The target was a DNA-binding protein from Geobacteraceae, possibly a single domain of it.

Target sequence: MKPETVEWVDKADADLDTAKREVAIVESPNYDAVCFHSQQCAEKYLKAVMVEDGLRVPRIHDLEALLNLLTSQHPELQKVIHLARILSAMAVEVRYPGMTADEDDAEESVRAAVAIREVVRVVFGC

Starting nanobody (VHH) binder, numbered sequentially: QVQLQESGGGLVQAGGSLRLSCAASGSTSTIFLMGWYRQAPGKQREFVAISYEEILAYAGSVKGRFTISRDNAKNTVYLQMNSLEPEDTAVYYCNVNTLYAEYWGQGTQVTVSA

The predicted pose of the binder on its target:
């Protein structure tokens, strides 16, 4: 992997580590933060693929939009489009007052982020 | 804590088949993603296959020859390896993801002779 690609992956992994620590909290976990950091992990992994391919990284946060830019070169990424929709929807919802993620939302977000990471690892061959 | 036990490795001639198994035990209730990696001598560990719900993904080098499957009641993942080639010679590692952590098996040796 290119040095810049490794930097994106390292930041993505840090977001996932934060989400996993927070979802494990017994007393008053911040499930909104779990959803946010899970989405950030997936976003950074998809942007890491773009960097490795020599593409310009767009200022896009919508994971499905990022995937649509990648699936012609990486058809295996089509398998996670539904997970990307879930993560994008969760991250948008938790930004507004009166909308709060619950435990099921947070757990689903962590699972989706891990699955996207693993399929991106197929693309990197690592 | 999750413990993983791989089995089913061994010596096989090119063109042959093996089936690997990995049984998970311990705190298994949050396992959601299971998979296989391999490491050939002098090489980095590489992805082989994953299973997450209906998502199955394979490395390009094994696609069409290897099949991952799961028995969730037994917390066990399988790798059916057909049309084996000498280049498939490696230690094969079971990998599982829970909500909280990633776990690795001890590995099982697969050797494919010409």
């Amino acid at each position: 992997m290119k040095p810049e690609t490794v930097e994106w992956v390292d930041k993505a992994d840090a977001d996932l580590d934060t989400a996993k620590r927070e979802v494990a909290i017994v007393e008053s976990p911040n499930y909104d933060a779990v959803c946010f950091h899970s989405q950030q992990c997936a976003e950074k992994y998809l942007k890491a693929v773009m960097v490795e391919d020599g593409l310009r990284v767009p200022r896009i946060h919508d994971l499905e939009a990022l995937l649509n830019l990648l699936t012609s070169q990486h058809p295996e990424l089509q398998k996670v489009i539904h997970l990307a929709r879930i993560l994008s929807a969760m991250a948008v919802e938790v930004r507004y007052p009166g909308m709060t993620a619950d435990e099921d939302d947070a757990e689903e977000s962590v699972r989706a982020a891990v699955a996207i990471r693993e399929v991106v690892r197929v693309v990197f061959g690592c | 804590q999750v413990q993983l036990q791989e089995s089913g490795g061994g010596l096989v001639q090119a063109g042959g088949s093996l089936r690997l198994s990995c049984a998970a035990s311990g705190s298994t209730s949050t396992i959601f993603l299971m998979g296989w990696y391999r490491q050939a001598p002098g090489k980095q560990r590489e992805f082989v296959a994953i299973s997450y719900e209906e998502i199955l993904a394979y490395a390009g080098s094994v696609k069409g020859r290897f099949t991952i499957s799961r028995d969730n009641a037994k917390n066990t993942v399988y790798l059916q390896m057909n049309s084996l080639e000498p280049e498939d010679t490696a230690v094969y590692y079971c990998n599982v993801n829970t909500l909280y952590a990633e776990y690795w098996g001890q590995g099982t040796q697969v050797t494919v002779s010409a």

Every structure and binding outcome here was computed, and none was measured.

## Design 1: Y52F, A57V, L99V

In the starting binder, Y52 of CDR2 lay against the target's L83, R111 and A115, and A57 grazed K79 and V122. L99 of CDR3 rested on E107 and V110. With Y52F, A57V and L99V, the binder was predicted to bind more strongly, and it became the template, the best design so far and the basis for further mutations.

F52 exchanged the target's R111 for V119, V57 settled against V122, and V99 added R111, although the binder's I55 lost H82 and L83. A better match of nonpolar surfaces may have helped, but no mutation could be credited alone.

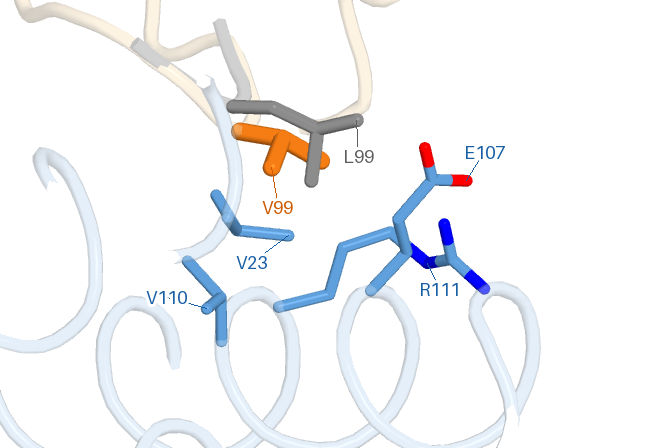
L99V beside target V23, E107, V110 and R111, with the old side chain gray, the new one orange and target residues blue. Each close-up shows one of several predicted models, with close polar atoms joined by dashes; the text goes by what most predictions agree on, which may be fewer bonds.

## Design 2: F32R, N97V

The binder's F32, in CDR1, covered the target's R111 and V114, while N97, in CDR3, touched V114 and hydrogen-bonded to R117. F32R and N97V made the predicted hold far looser.

No reliable binding arrangement emerged. Replacing a nonpolar ring with a charged group may have cost packing against the target's V114, and valine could not supply asparagine's side-chain hydrogen bond.

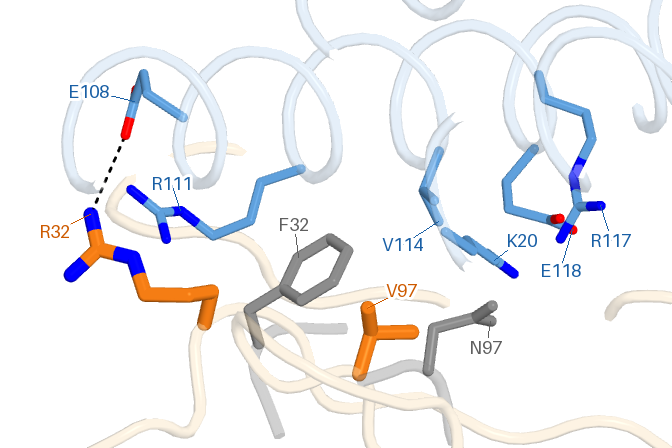
F32R and N97V near target R111, V114, R117 and E118.

## Design 3: V99K, A101R

In CDR3, V99 contacted the target's E107, V110 and R111, and A101 brushed K20. With V99K and A101R, predicted binding fell steeply.

The binder could not be placed with confidence. Lysine might have paired with the target's E107, but both mutations brought long, positive side chains toward a surface already bearing K20 and R111, where crowding or repulsion was plausible.

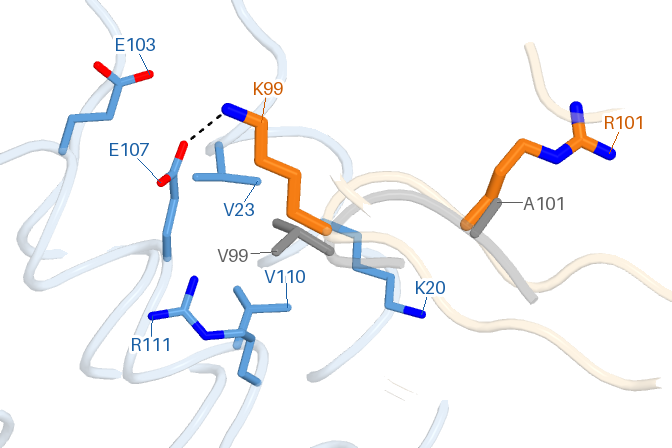
V99K and A101R near target K20, E107, V110 and R111.

## Design 4: F32H, L33S, A101E

The CDR1 neighbors F32 and L33 together covered the target's R111, V114, A115 and E118, while A101 lay lightly against K20. Carrying F32H, L33S and A101E, the binder was predicted to bind far worse than the template.

Its position on the target was uncertain. Making two adjacent nonpolar residues polar probably weakened their grip on the target helix, though the new glutamate could also have contributed.

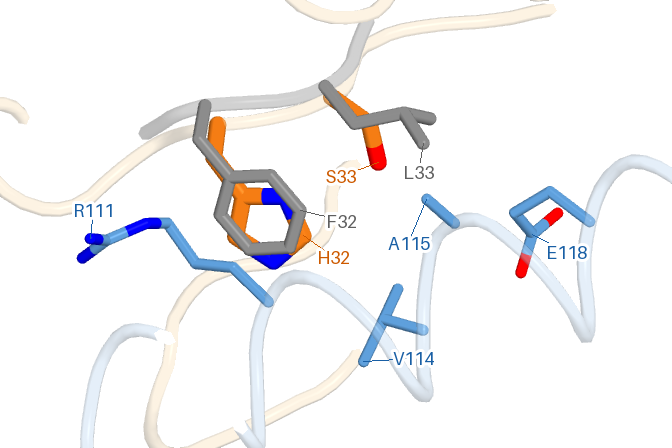
F32H and L33S near target R111, V114, A115 and E118.

## Design 5: F32D, L56W

The binder's F32 lay over the target's R111 and V114, and L56, in CDR2, made a backbone hydrogen bond to K79. The F32D and L56W variant had far weaker predicted binding than the template.

No dependable complex was found. Both a positive and a negative residue at binder position 32 had now accompanied large losses, suggesting that nonpolar contact mattered more than charge there. The bulky W56 remained another possible cause.

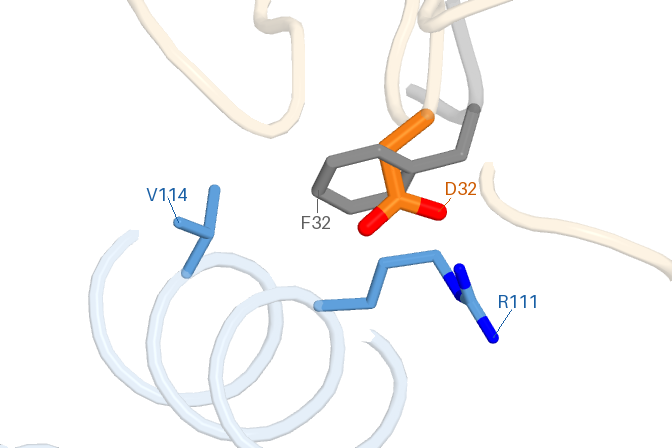
F32D near target R111 and V114, with the variant laid onto the earlier design's pose.

## Design 6: E53D

E53, in CDR2, hydrogen-bonded to the target's H82. Following E53D, the modelled complex was about as stable as before, and the template was kept.

Aspartate, one carbon shorter, made no lasting target contact. The bond was apparently worth little, as often happens when water can replace a polar partner.

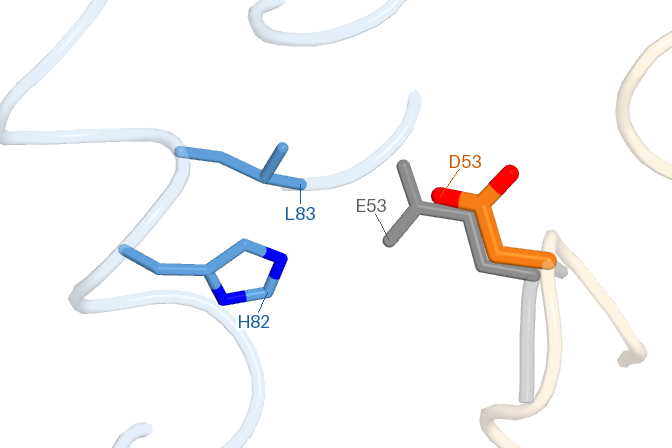
E53D beside target H82 and L83.

## Design 7: N95S, Y100N

In CDR3, N95 only skimmed the target's E118, whereas Y100 rested on V23 and A24. The variant with N95S and Y100N was predicted to bind about as strongly as the template, which stayed in place.

S95 had no consistent contact, and N100 merely brushed the target's K20, V23 and A24. The tyrosine ring therefore seemed dispensable, unless the two mutations offset each other.

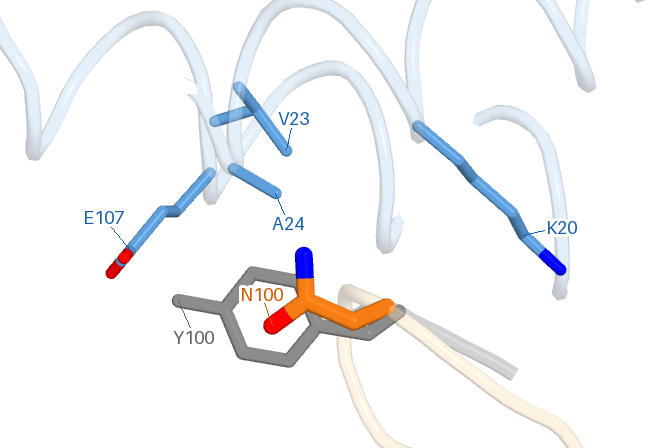
Y100N near target K20, V23, A24 and E107.

## Design 8: F32Y, N95F, Y100F

The binder's F32 met the target's R111 and V114, N95 grazed E118, and Y100 lay on V23 and A24. F32Y, N95F and Y100F together loosened the predicted hold.

Y32 kept the target's R111 but traded V114 for A115, F95 pressed against E118, and F100 retained tyrosine's partners. The binder's N97 gained a hydrogen bond to K20, while V99 lost R111. The shift at position 32, or a ring crowding the charged E118, may have outweighed the gains.

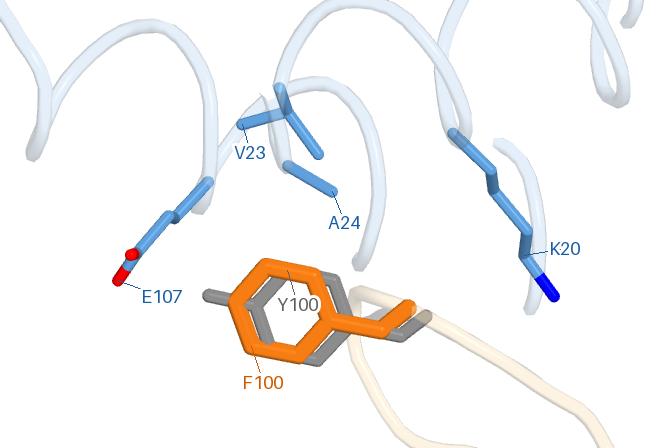
Y100F near target K20, V23, A24 and E107.

## Design 9: T30S

T30, in CDR1, had no persistent contact with the target. With T30S, predicted binding moved neither up nor down appreciably, and the template stood.

Serine made no regular contact either, so the missing methyl group probably lay outside the interface.

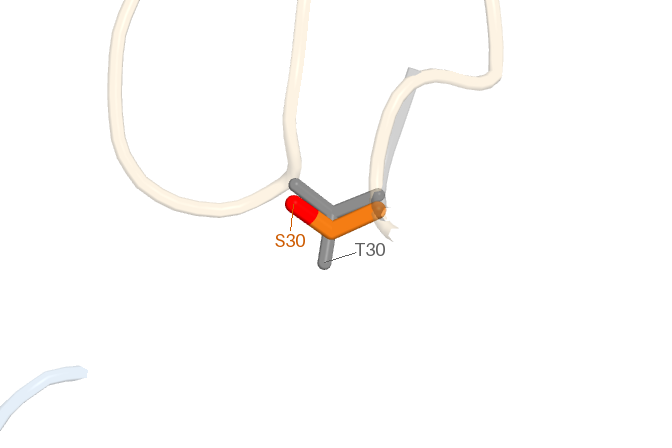
T30S, with no target residue close enough to be drawn.

## Design 10: I55W

I55, in CDR2, leaned on the target's K79. Carrying I55W, the binder was expected to bind worse than the template.

W55 still touched K79, but the binder's L56 lost its backbone hydrogen bond to that residue, F52 lost L83, and L33 lost A115. The large indole ring seemed to unsettle its neighbors without gaining a new partner.

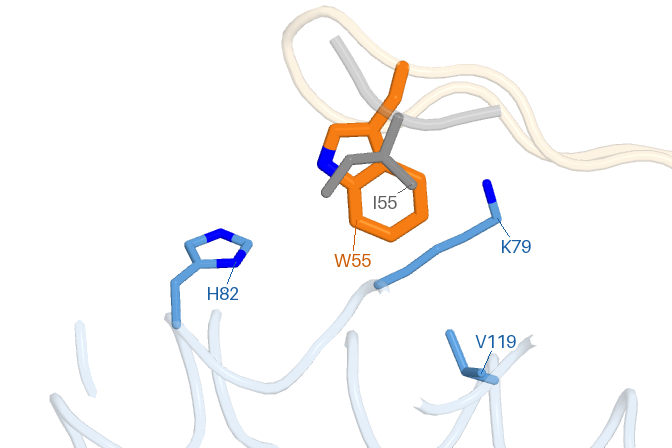
I55W near target K79, H82 and V119.

## Design 11: L33V

The binder's L33 sat against the target's A115 and E118. Predicted binding of the L33V variant was on par with that of the template, and the mutation was not adopted.

The shorter valine only brushed the target's V114, A115 and E118, and the binder's F32 lost V114. Looser packing appeared tolerable with a side chain that remained nonpolar.

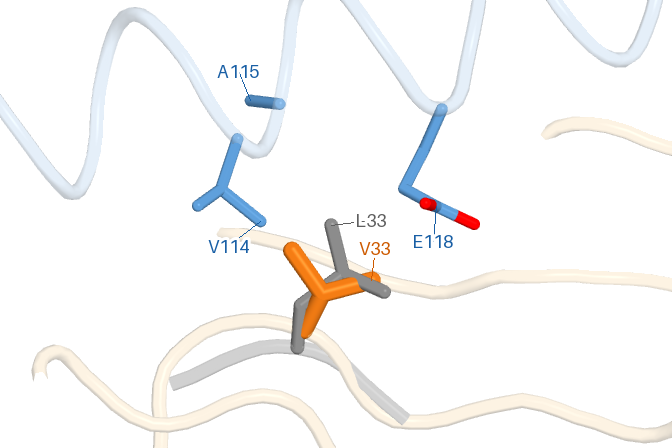
L33V beside target V114, A115 and E118.

## Design 12: L33I

L33I replaced the same leucine, in contact with the target's A115 and E118, with its isomer. The modelled complex was about equally stable, so leucine stayed.

I33 lay against the target's V114 and A115, while the binder's F52 lost L83. Together with valine, this suggested that the site accepted several aliphatic shapes.

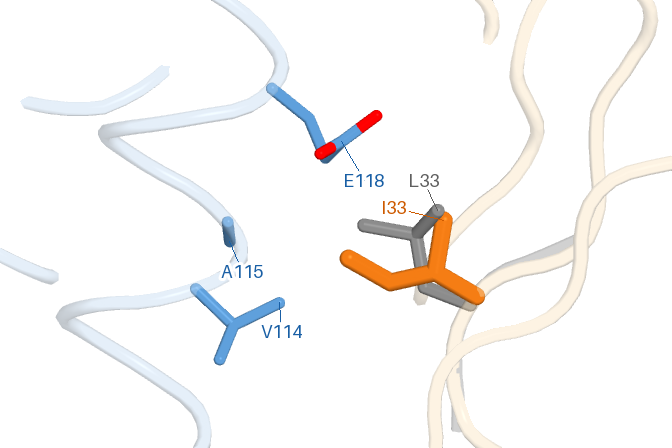
L33I beside target V114, A115 and E118.

## Design 13: L56A

The binder's L56 engaged the target through its backbone hydrogen bond to K79. The L56A variant was predicted to bind more strongly and became the template.

A56 kept that bond, which needed no particular side chain. The contacts did not explain the gain, although a preference for little bulk here would also fit the loss in the design containing L56W.

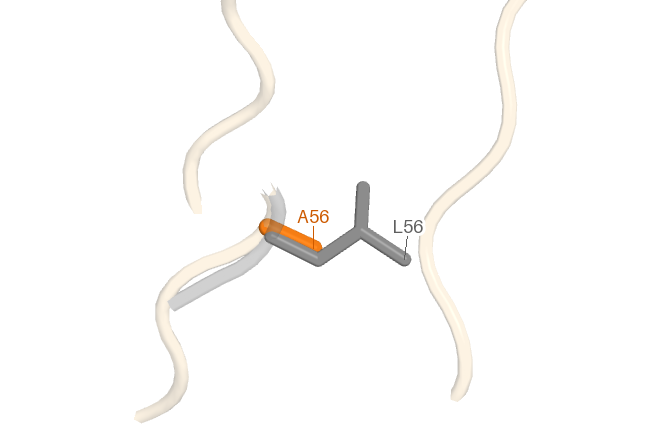
L56A, with no target residue close enough to be drawn.

## Design 14: F52W, N97F

The binder's F52 lay against the target's L83, A115 and V119, and N97 touched V114. F52W and N97F tightened the predicted hold, and both were carried into a new template.

W52 kept all three partners and added the target's K79 and V80, spanning two helical segments. F97 covered V114 and E118, and the binder's E102 no longer sat close to the like-charged E118. Broader nonpolar burial and reduced repulsion were plausible reasons, though the two mutations were never tested separately.

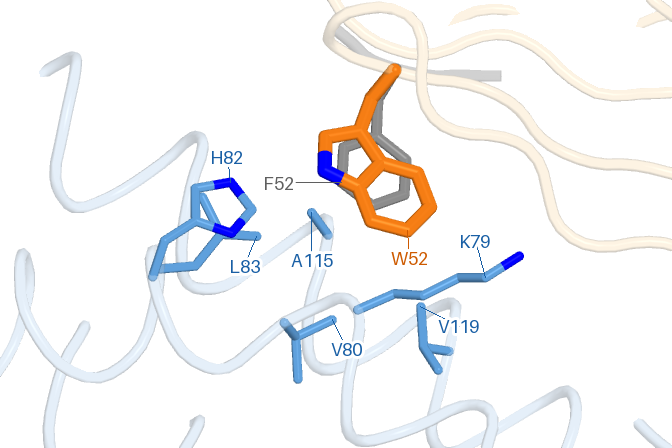
F52W among target K79, V80, H82, L83, A115 and V119.

## Design 15: F32V, L33I, F97K

The binder's F32 contacted the target's R111 and V114, L33 met A115 and E118, and F97 covered V114 and E118. With F32V, L33I and F97K, predicted binding declined.

V32 kept the same partners, I33 added the target's V114, and K97 left V114 but formed a salt bridge with E118. The binder's S29 and I31 gained backbone hydrogen bonds to R111, while V99 lost a contact with V23. Since L33I alone had been neutral in an earlier template, removal of one or both rings was the likelier cause. The new polar bonds may not have repaid the cost of shedding water.

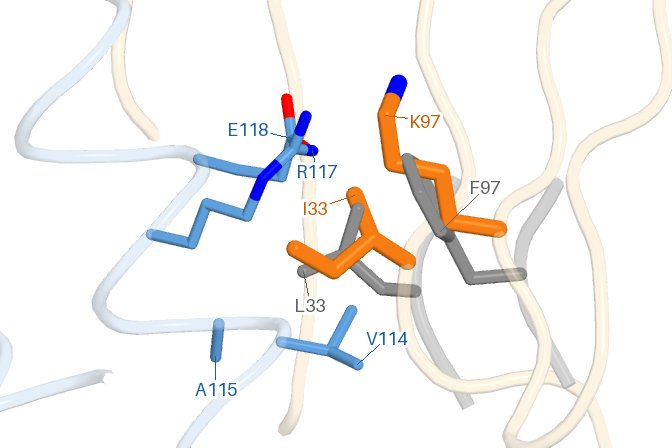
F97K and L33I near target V114, A115, R117 and E118.

## Design 16: Y100H

The binder's Y100 rested on the target's V23 and A24. Carrying Y100H, the binder was predicted to bind much like the template, which was retained.

H100 kept only A24, and the binder's V99 also lost V23. As with the design containing Y100N, contact with this patch seemed to matter little.

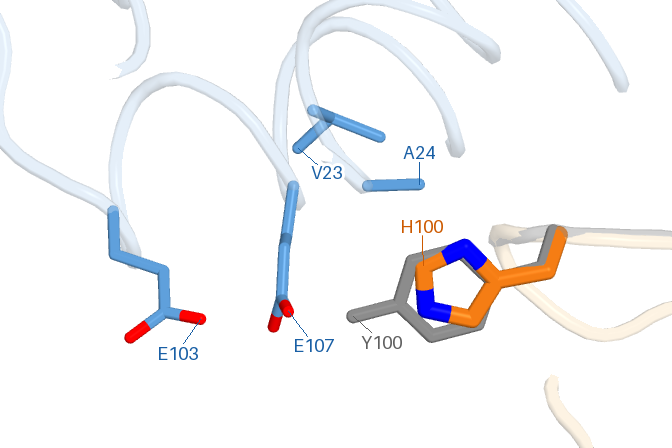
Y100H near target V23, A24, E103 and E107.

## Design 17: L33D, I50G, V99W

The binder's L33 touched the target's A115 and E118, I50 of CDR2 met E118 and V119, and V99 contacted V23, E107 and V110. Predicted binding of the L33D, I50G and V99W variant was far weaker than the template's.

No trustworthy arrangement was obtained. Aspartate may have repelled the target's E118, glycine removed a packing side chain, and tryptophan may have overfilled valine's space. Their shares of the loss could not be separated.

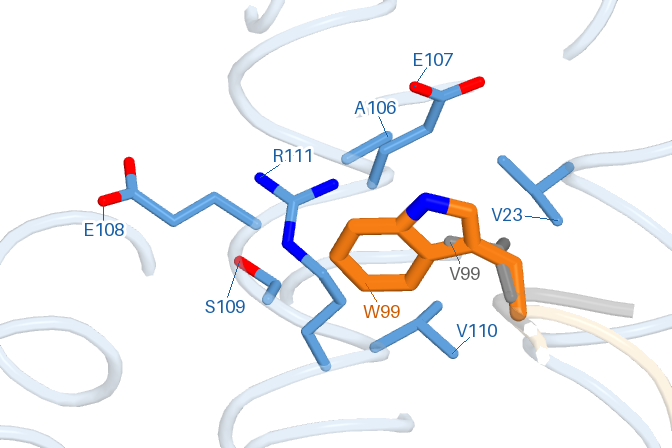
V99W near target V23, E107, V110 and R111, with the variant laid onto the earlier design's pose.

## What the predictions favored

Design 14 was the best overall, with a confidently modelled interface and far better predicted binding than the starting nanobody. It differed from the start by Y52W, L56A, A57V, N97F and L99V.

Its sequence: QVQLQESGGGLVQAGGSLRLSCAASGSTSTIFLMGWYRQAPGKQREFVAISWEEIAVYAGSVKGRFTISRDNAKNTVYLQMNSLEPEDTAVYYCNVFTVYAEYWGQGTQVTVSA

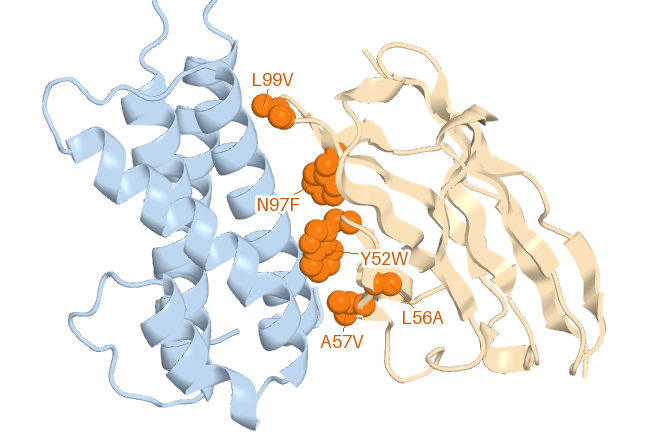
The whole final complex, with the target pale blue, the binder pale orange and side chains that differ from the start as orange spheres.

The predictions favored nonpolar coverage of the target helix running from E107 to V122, together with the adjoining K79, V80 and L83. The binder's W52 spanned the two segments, while phenylalanines at 32 and 97 shared the target's V114. Aliphatic residues filled in around them: leucine, isoleucine or valine at 33, isoleucine at 50 and a compact valine at 99. The framework residue F47 covered the target's V122, and a small side chain was preferred at binder position 56, whose backbone bonded to K79.

Binder positions 30, 53 and 100 tolerated the replacements tried. The predictions argued against tryptophan at 55 and, less certainly because those mutations came in groups, against replacing F32, polar residues at 33, lysine at 97, and charged or bulky residues at 99. Despite the target's many charges, they favored well-fitted nonpolar side chains over added charges or hydrogen bonds.